Scientist: The target is co-chaperonin GroES, from Bacteria candidate phyla: MAMKGLKVKPLGDRVLVQELKDETEHGGIVLPEGADSDQDYLKAEVLAVGTDEKEIKVKKGDQVLLNSFSAKKLKLEDQEYLIVKSKDILALLEQ

The starting nanobody, numbered sequentially along its chain, is: QVQLVESGGGLVQAGGSLTLSCVASGRTFSINGMGWFRQAPGKEREFVAAINLVLDSENYADSVKGRFTISRDDAKNTVYLQMNSLKPEETAVYYCAARRQGGTSPYPSLYDYWGQGTQVTVSS

Computed backbone of the complex, before any changes:
Amino acid sequence: MAMKGLKVKPLGDRVLVQELKDETEHGGIVLPEGADSDQDYLKAEVLAVGTDEKEIKVKKGDQVLLNSFSAKKLKLEDQEYLIVKSKDILALLEQ
Amino acid sequence: QVQLVESGGGLVQAGGSLTLSCVASGRTFSINGMGWFRQAPGKEREFVAAINLVLDSENYADSVKGRFTISRDDAKNTVYLQMNSLKPEETAVYYCAARRQGGTSPYPSLYDYWGQGTQVTVSS
Repeated sequence: MAMKGLKVKPLGDRVLVQELKDETEHGGIVLPEGADSDQDYLKAEVLAVGTDEKEIKVKKGDQVLLNSFSAKKLKLEDQEYLIVKSKDILALLEQ
Repeated sequence: QVQLVESGGGLVQAGGSLTLSCVASGRTFSINGMGWFRQAPGKEREFVAAINLVLDSENYADSVKGRFTISRDDAKNTVYLQMNSLKPEETAVYYCAARRQGGTSPYPSLYDYWGQGTQVTVSS
């Protein structure tokens, strides 16, 4: 039985994200040449936002680009998440 | 593979209520997010609501906040959309969608599985 409903609420200017895997992204999104093969950047979906409304410029459901070195890994219930400060989110990706 | 079957569509008067159901079958243990989208004639498919089944959090289109509620029944592998105070412009085919990765994205391209849709008609 999977553990569902576990709530994670980031604090301050932190944002909880999860990496978007390559096999979901062959349509609609264009990244600079070389960016997809560079381990320094990753695309993620915003799952929750912290409490610092002044600093946070993203919302639940947004797709973002971030530097992988800026993120803290968090593993919960066999799922990997990333916590990142809002200032380290590089771009909001639009579809 | 996962199959999604919507039900509960029909004709309702403006201001009325309707509950949609989406039953998932197959490899449902791999589903971590579900959502509802709709498509009116001559329009693009638009986001209505989604639920992240891992974090138990919801996301709604601004146009439906406060009137629509997404919910789930894990024992029945079913997600519901309660629609209250329906408006004629909400006449559309409503689609259930599911994704392997948890999230509440409004973007259809992030959803791996889709139902065939159920017609909702709101008469004025």

All structures and binding outcomes here are computed, not measured.

Take R99E/G102T in the binder's CDR3. The starting design, our first reference, has no reliable pose to show what either residue touches. Is the variant predicted to bind more strongly or more weakly?

Colleague: More weakly, so the reference stays. The variant has no reliable pose either, leaving no contacts to explain the drop.

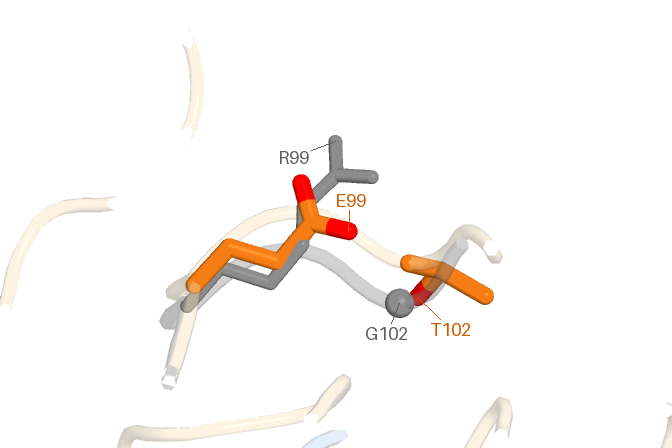
R99E/G102T, with the old binder laid onto the new pose and no target residue in range; close-ups show old side chains gray, new ones orange and target residues blue. In every panel, a dashed line is a polar contact in that particular model; the text counts only contacts that most of the models share.

Scientist: Y107S/S109T changes two more CDR3 residues with unknown contacts. Sort its prediction: stronger binder, weaker binder, or no change.

Colleague: Much stronger, and it becomes the reference. A credible pose appears, with binder Ser107 brushing target Gln63 and Gln95, and Thr109 making no lasting contact. Removing the bulky tyrosine may let the loop settle, but neither mutation can be credited alone.

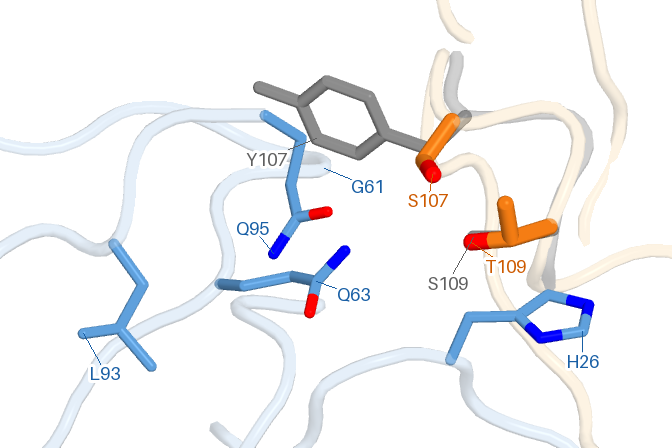
Y107S/S109T with target Gly61, Gln63 and Gln95.

Scientist: In CDR2, Val54 grazes target Gly5, Leu6 and Tyr81. Is V54L expected to increase affinity?

Colleague: No, a large decrease is expected, and we keep valine. The pose becomes uncertain, and those light contacts don't explain why.

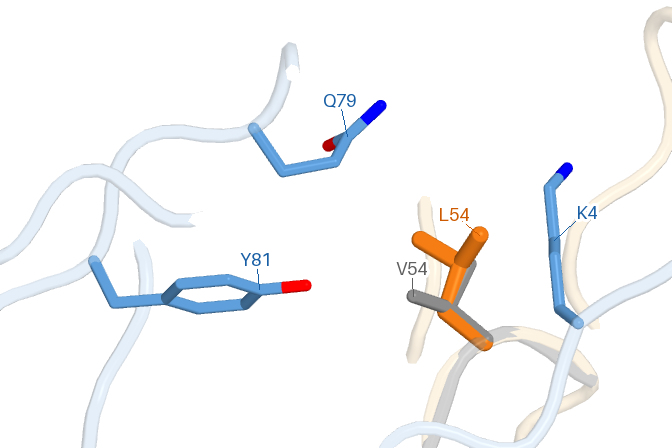
V54L laid onto the earlier pose, with target Lys4, Gln79 and Tyr81.

Scientist: Back in CDR3, Arg99 forms a salt bridge with target Glu45, and Gly103 lightly touches target Glu45 and Leu47. Which better describes the prediction for R99L/G103N, stronger or weaker?

Colleague: Far weaker, with no dependable pose, so both are dropped. Leucine cannot pair with a carboxylate, and asparagine may crowd the glycine's spot. Either could be responsible.

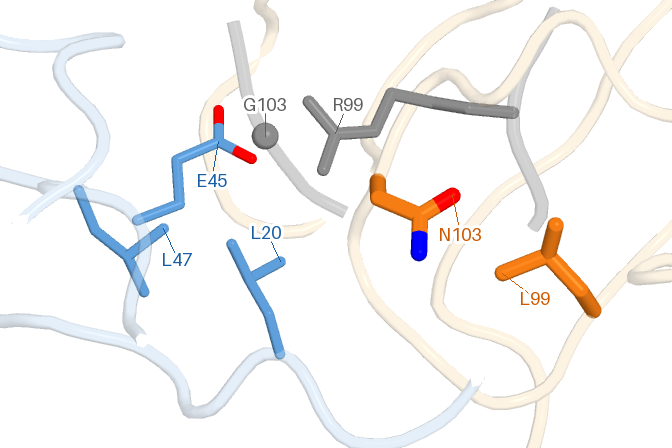
R99L/G103N with target Leu20, Glu45 and Leu47.

Scientist: Ser57 in CDR2 hydrogen-bonds to target Lys60. Where does S57D fall in the predictions: stronger, weaker, or unchanged?

Colleague: Stronger, making it the new reference. Binder Asp57 lies against that lysine and forms a salt bridge with it. Replacing a neutral partner with an oppositely charged one probably accounts for the gain.

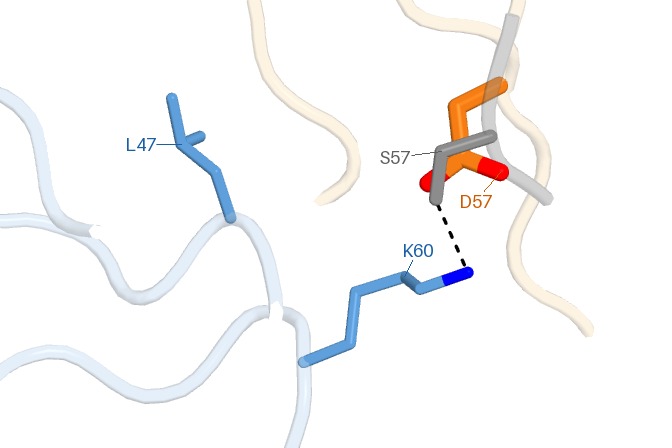
S57D with target Leu47 and Lys60.

Scientist: Gln101 in CDR3 hydrogen-bonds to the backbone of target Glu19 and rests on target Leu20. Should we expect Q101P to raise affinity?

Colleague: No, a decrease is expected, so glutamine stays. Proline only skims target Gln18, although binder Asp56 gains contact with target Gly5. Proline lacks glutamine's reach and hydrogen-bonding amide, which likely costs it.

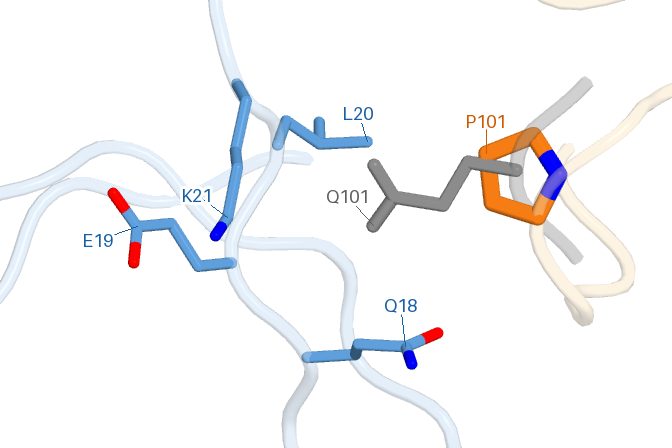
Q101P with target Gln18, Glu19 and Leu20.

Scientist: Q101R/S107R replaces that same glutamine along with Ser107, which brushes target Gln63 and Gln95. Is it modelled as stronger or weaker than the reference?

Colleague: Much weaker, and it is set aside. No convincing pose remains. Two long, charged side chains may be hard to accommodate, but their effects can't be separated.

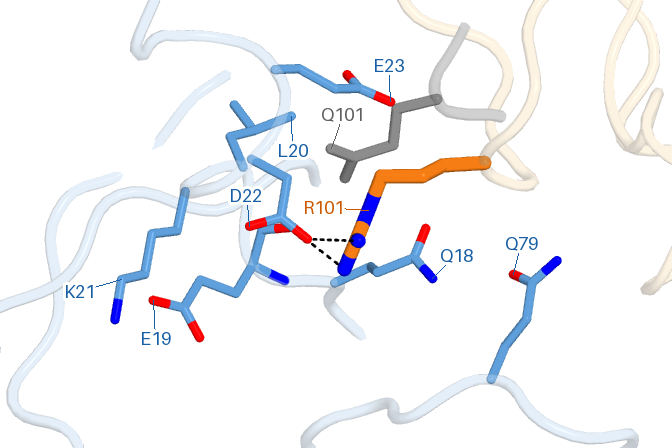
Q101R with target Glu19, Leu20 and Glu23.

Scientist: Thr104 in CDR3 hydrogen-bonds through its backbone to target Glu45. Which predicted bin takes T104E: stronger, weaker, or no change?

Colleague: Weaker by a wide margin, so threonine remains. The backbone bond survives and the glutamate leans on target Lys60, but its charge lies close to target Glu45, suggesting repulsion. Packing also shifts: binder Ser105 trades target Gly61 for Glu45, binder Leu110 leaves target Gln63, and binder Asp74 meets target Met1.

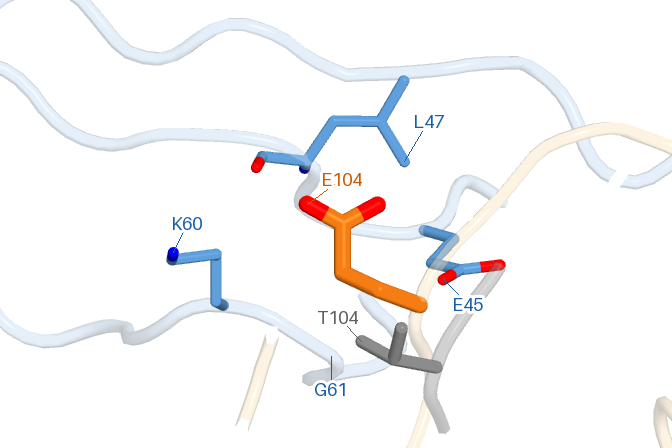
T104E with target Glu45, Lys60 and Gly61.

Scientist: Leu110 in CDR3 sits against target Leu20 and Gln63. Is L110A expected to improve affinity?

Colleague: No, a steep fall is expected, and leucine is retained. The binder loses its defined pose. Alanine is probably too short to cover that patch, giving up hydrophobic contact with the target's leucine.

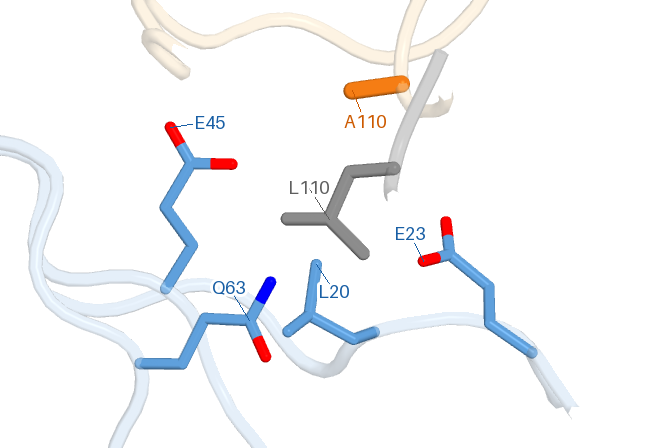
L110A with target Leu20, Glu45 and Gln63.

Scientist: Arg100 in CDR3 makes a salt bridge with target Glu23. Is R100H a stronger or a weaker binder in the predictions?

Colleague: Neither; it comes out about equal, and the reference stands. Histidine makes no persistent target contact, so the bridge seems to contribute little, perhaps because water competes for its charges.

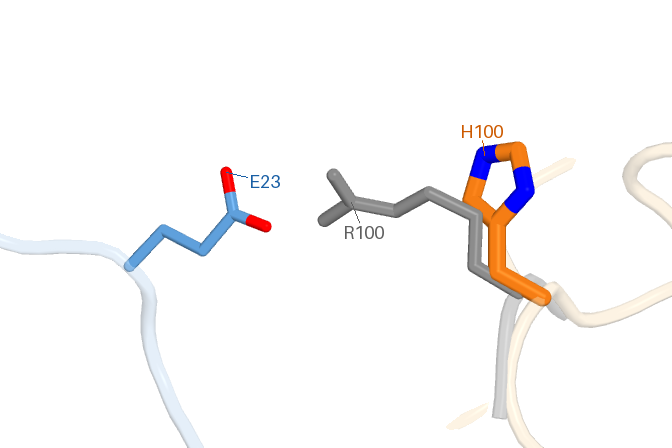
R100H with target Glu23.

Scientist: Leu55 in CDR2 nestles against target Leu47 and Tyr81. Sort L55R by predicted binding: stronger, weaker, or the same.

Colleague: Much weaker, so it isn't kept. There is no trustworthy pose. Those target side chains offer a largely nonpolar surface, which probably suits leucine better than a charged group that must shed water.

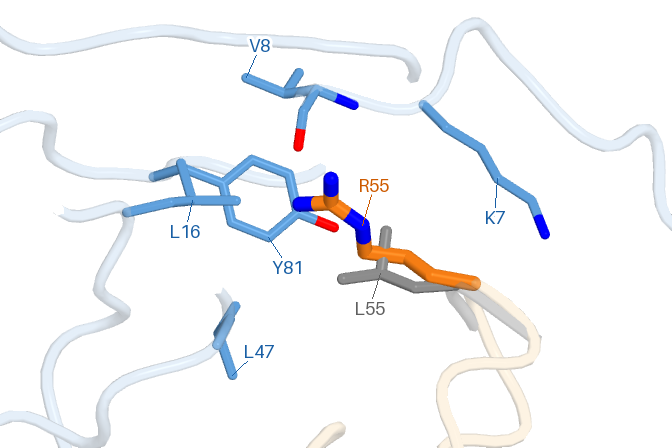
L55R laid onto the earlier pose, with target Leu16, Leu47 and Tyr81.

Scientist: Consider V54L again, now alongside Asp57, with the valine just reaching target Gln79 and Tyr81. Is an increase in affinity expected?

Colleague: No, about the same affinity is expected, and valine stays. Leucine contacts target Lys4 and Gln79, and its backbone bonds to those of target Gly5 and Leu6. Binder Gln101 gains a hydrogen bond to target Gln18 but leaves target Leu20, while binder Ser105 leaves target Gly61. These shifts may cancel. Perhaps Asp57 steadies the pose enough to tolerate a mutation that was costly before.

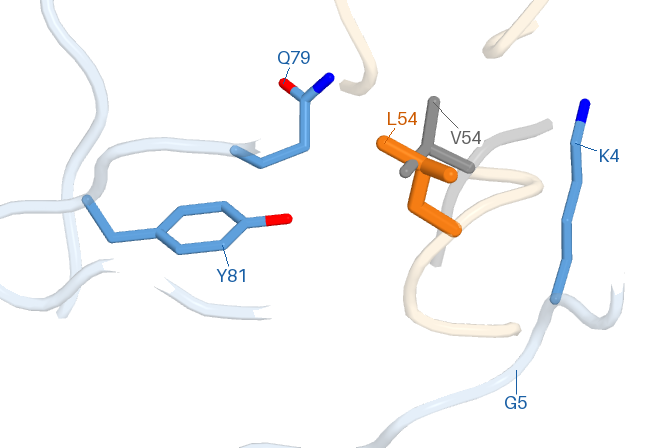
V54L with target Lys4, Gly5, Gln79 and Tyr81.

Scientist: Gly102 in CDR3 lightly touches target Gln18, Glu45 and Leu47. Does G102T alone make a stronger or weaker predicted binder?

Colleague: A stronger one, and it becomes the reference. Threonine adds a faint contact with target Gln79, and binder Val54 now packs against that residue, while binder Ser105 loses its contacts with target Gly61. That hardly explains the gain, though threonine may stiffen the loop. Its earlier failure could reflect the accompanying R99E or the different background.

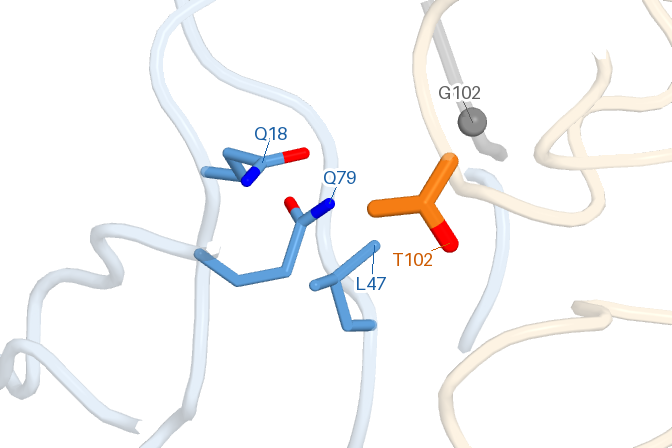
G102T with target Gln18, Leu47 and Gln79.

Scientist: Besides that Gln79 contact, binder Val54 now has a backbone hydrogen bond with target Gly5. Is V54I predicted to be stronger, weaker, or unchanged?

Colleague: Essentially unchanged, so we stay with valine. Isoleucine keeps both interactions. It branches near the backbone as valine does, and its extra carbon apparently adds little.

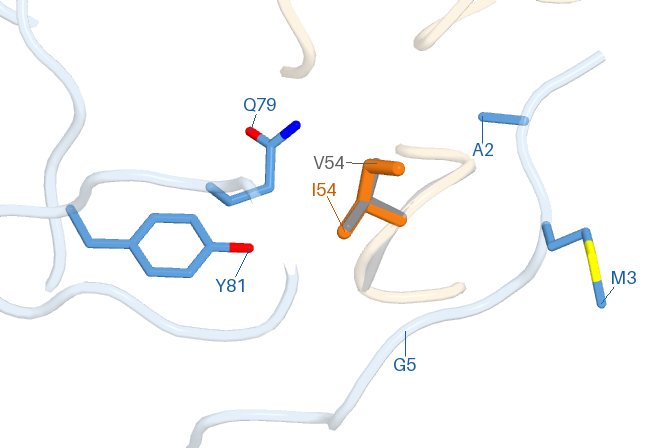
V54I with target Gly5, Gln79 and Tyr81.

Scientist: Gly33 in CDR1 has no regular contact with the target. Is G33A expected to increase affinity?

Colleague: No, no real change is expected, and the reference holds. Alanine also stays clear of the target, so its methyl seems simply to be tolerated.

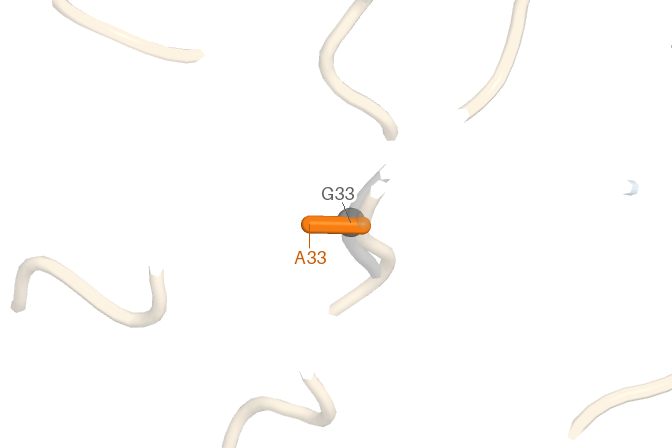
G33A, with no target residue close enough to draw.

Scientist: R99K puts another positive residue where the binder's arginine bridges to target Glu45. Which fits the prediction, stronger or weaker?

Colleague: Far weaker, with no settled pose, so arginine is kept. Charge alone appears insufficient. Arginine reaches farther, and its flat guanidinium can offer a carboxylate two hydrogen bonds. Such a requirement would also fit the losses in the variants containing R99E and R99L.

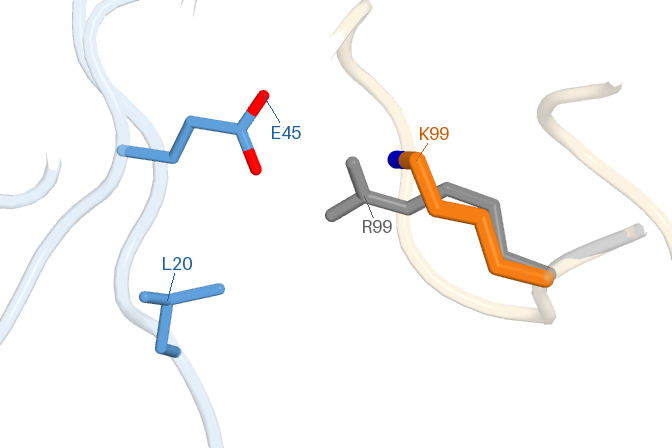
R99K laid onto the earlier pose, with target Leu20 and Glu45.

Scientist: Binder Gln101 still bonds to the target's Glu19 backbone and rests on its Leu20. Bin the prediction for Q101W: stronger, weaker, or no change.

Colleague: Much weaker, and it is discarded. The binder can't be placed with confidence. Given the proline and arginine variants too, this spot seems to prefer a slim, neutral side chain that can hydrogen-bond.

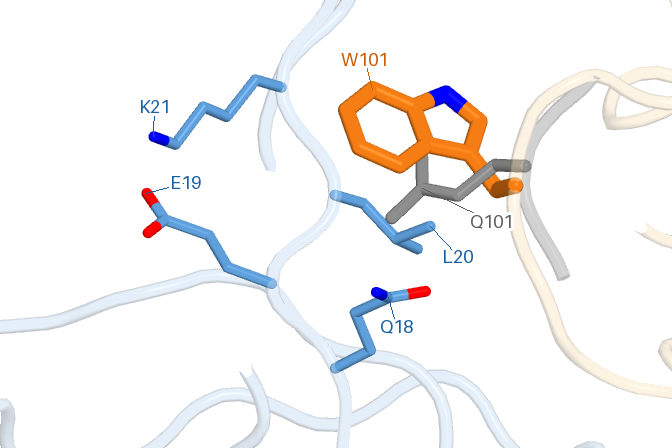
Q101W with target Gln18, Glu19 and Leu20.

Scientist: V54H replaces the binder valine that engages target Gly5 and Gln79. Is higher affinity expected?

Colleague: No, a large decrease is expected, so valine remains. Yet histidine keeps both interactions, packs against target Leu76 and Tyr81, and hydrogen-bonds to that tyrosine. Binder Leu55 also gains contact with target Tyr81, and binder Ser105 bonds to the target's Gly61 backbone. The contacts don't explain the loss, though burying a polar ring may be costly.

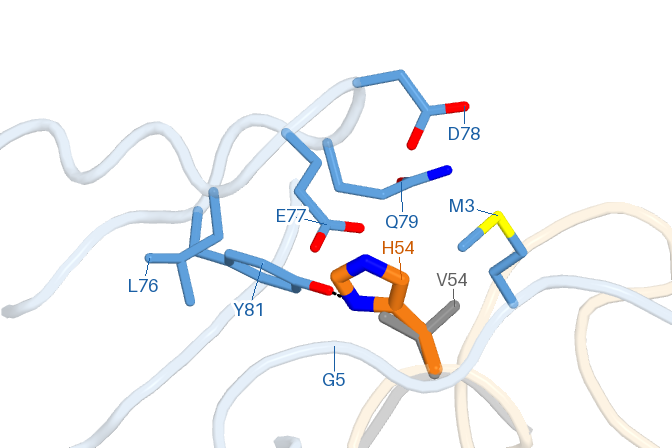
V54H with target Leu76, Gln79 and Tyr81.

Scientist: Ile31 in CDR1 shares a backbone hydrogen bond with target Ala2, and Asn52 in CDR2 grazes target Leu47. Is I31G/N52W predicted to be stronger or weaker?

Colleague: Much weaker, without a reliable pose, so neither mutation is kept. Glycine could loosen CDR1, or tryptophan could crowd the interface; the pair doesn't tell us which.

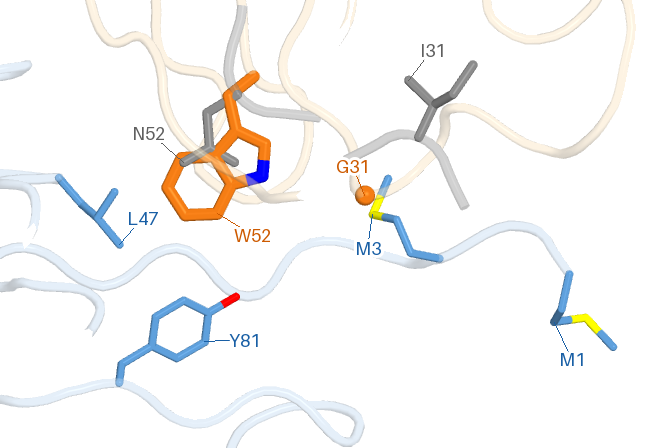
I31G/N52W with target Met1, Leu47 and Tyr81.

Scientist: Which design is best overall?

Colleague: The one carrying S57D/G102T/Y107S/S109T. It is predicted to bind far better than the start, with a confidently modelled interface. Its sequence is: QVQLVESGGGLVQAGGSLTLSCVASGRTFSINGMGWFRQAPGKEREFVAAINLVLDDENYADSVKGRFTISRDDAKNTVYLQMNSLKPEETAVYYCAARRQTGTSPSPTLYDYWGQGTQVTVSS

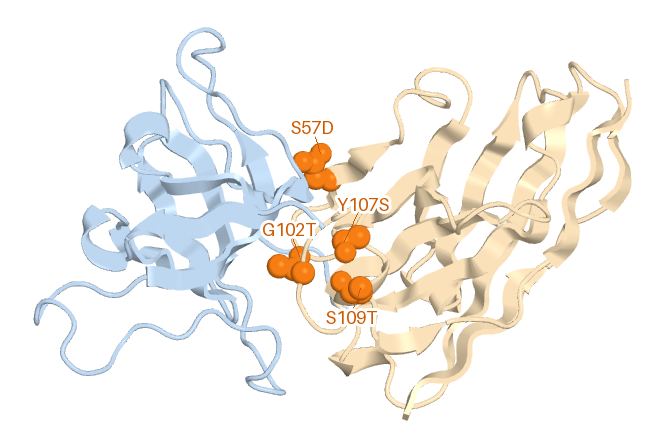
The final complex, with the target pale blue, the binder pale orange and side chains that differ from the start as orange spheres.

Scientist: What does this target want from a binder?

Colleague: The predictions favor charge pairing at two places: binder Arg99 with target Glu45, where lysine is no substitute, and binder Asp57 with target Lys60. They favor leucines at binder positions 55 and 110, covering target Leu47 and Leu20, and glutamine at 101 to reach the target's Glu19 backbone. CDR3 also does better with threonine at 102 and with the Ser107/Thr109 pair, whose serine hydrogen-bonds to target Gln95 in the final model.

The target's N-terminus is held by backbone bonds from binder Thr28, Ile31 and Val54, while binder Asp56 pairs with target Lys4, though these interactions' individual contributions are untested. Position 54 suits valine or isoleucine, with leucine depending on the background. Binder positions 33 and 100 each tolerate the one substitution tried.

The predictions argue against an acid at binder position 104 beside target Glu45, arginine at 55, alanine at 110, histidine at 54, and proline or tryptophan at 101. They favor side chains that match the local charge and shape over those that merely add contacts.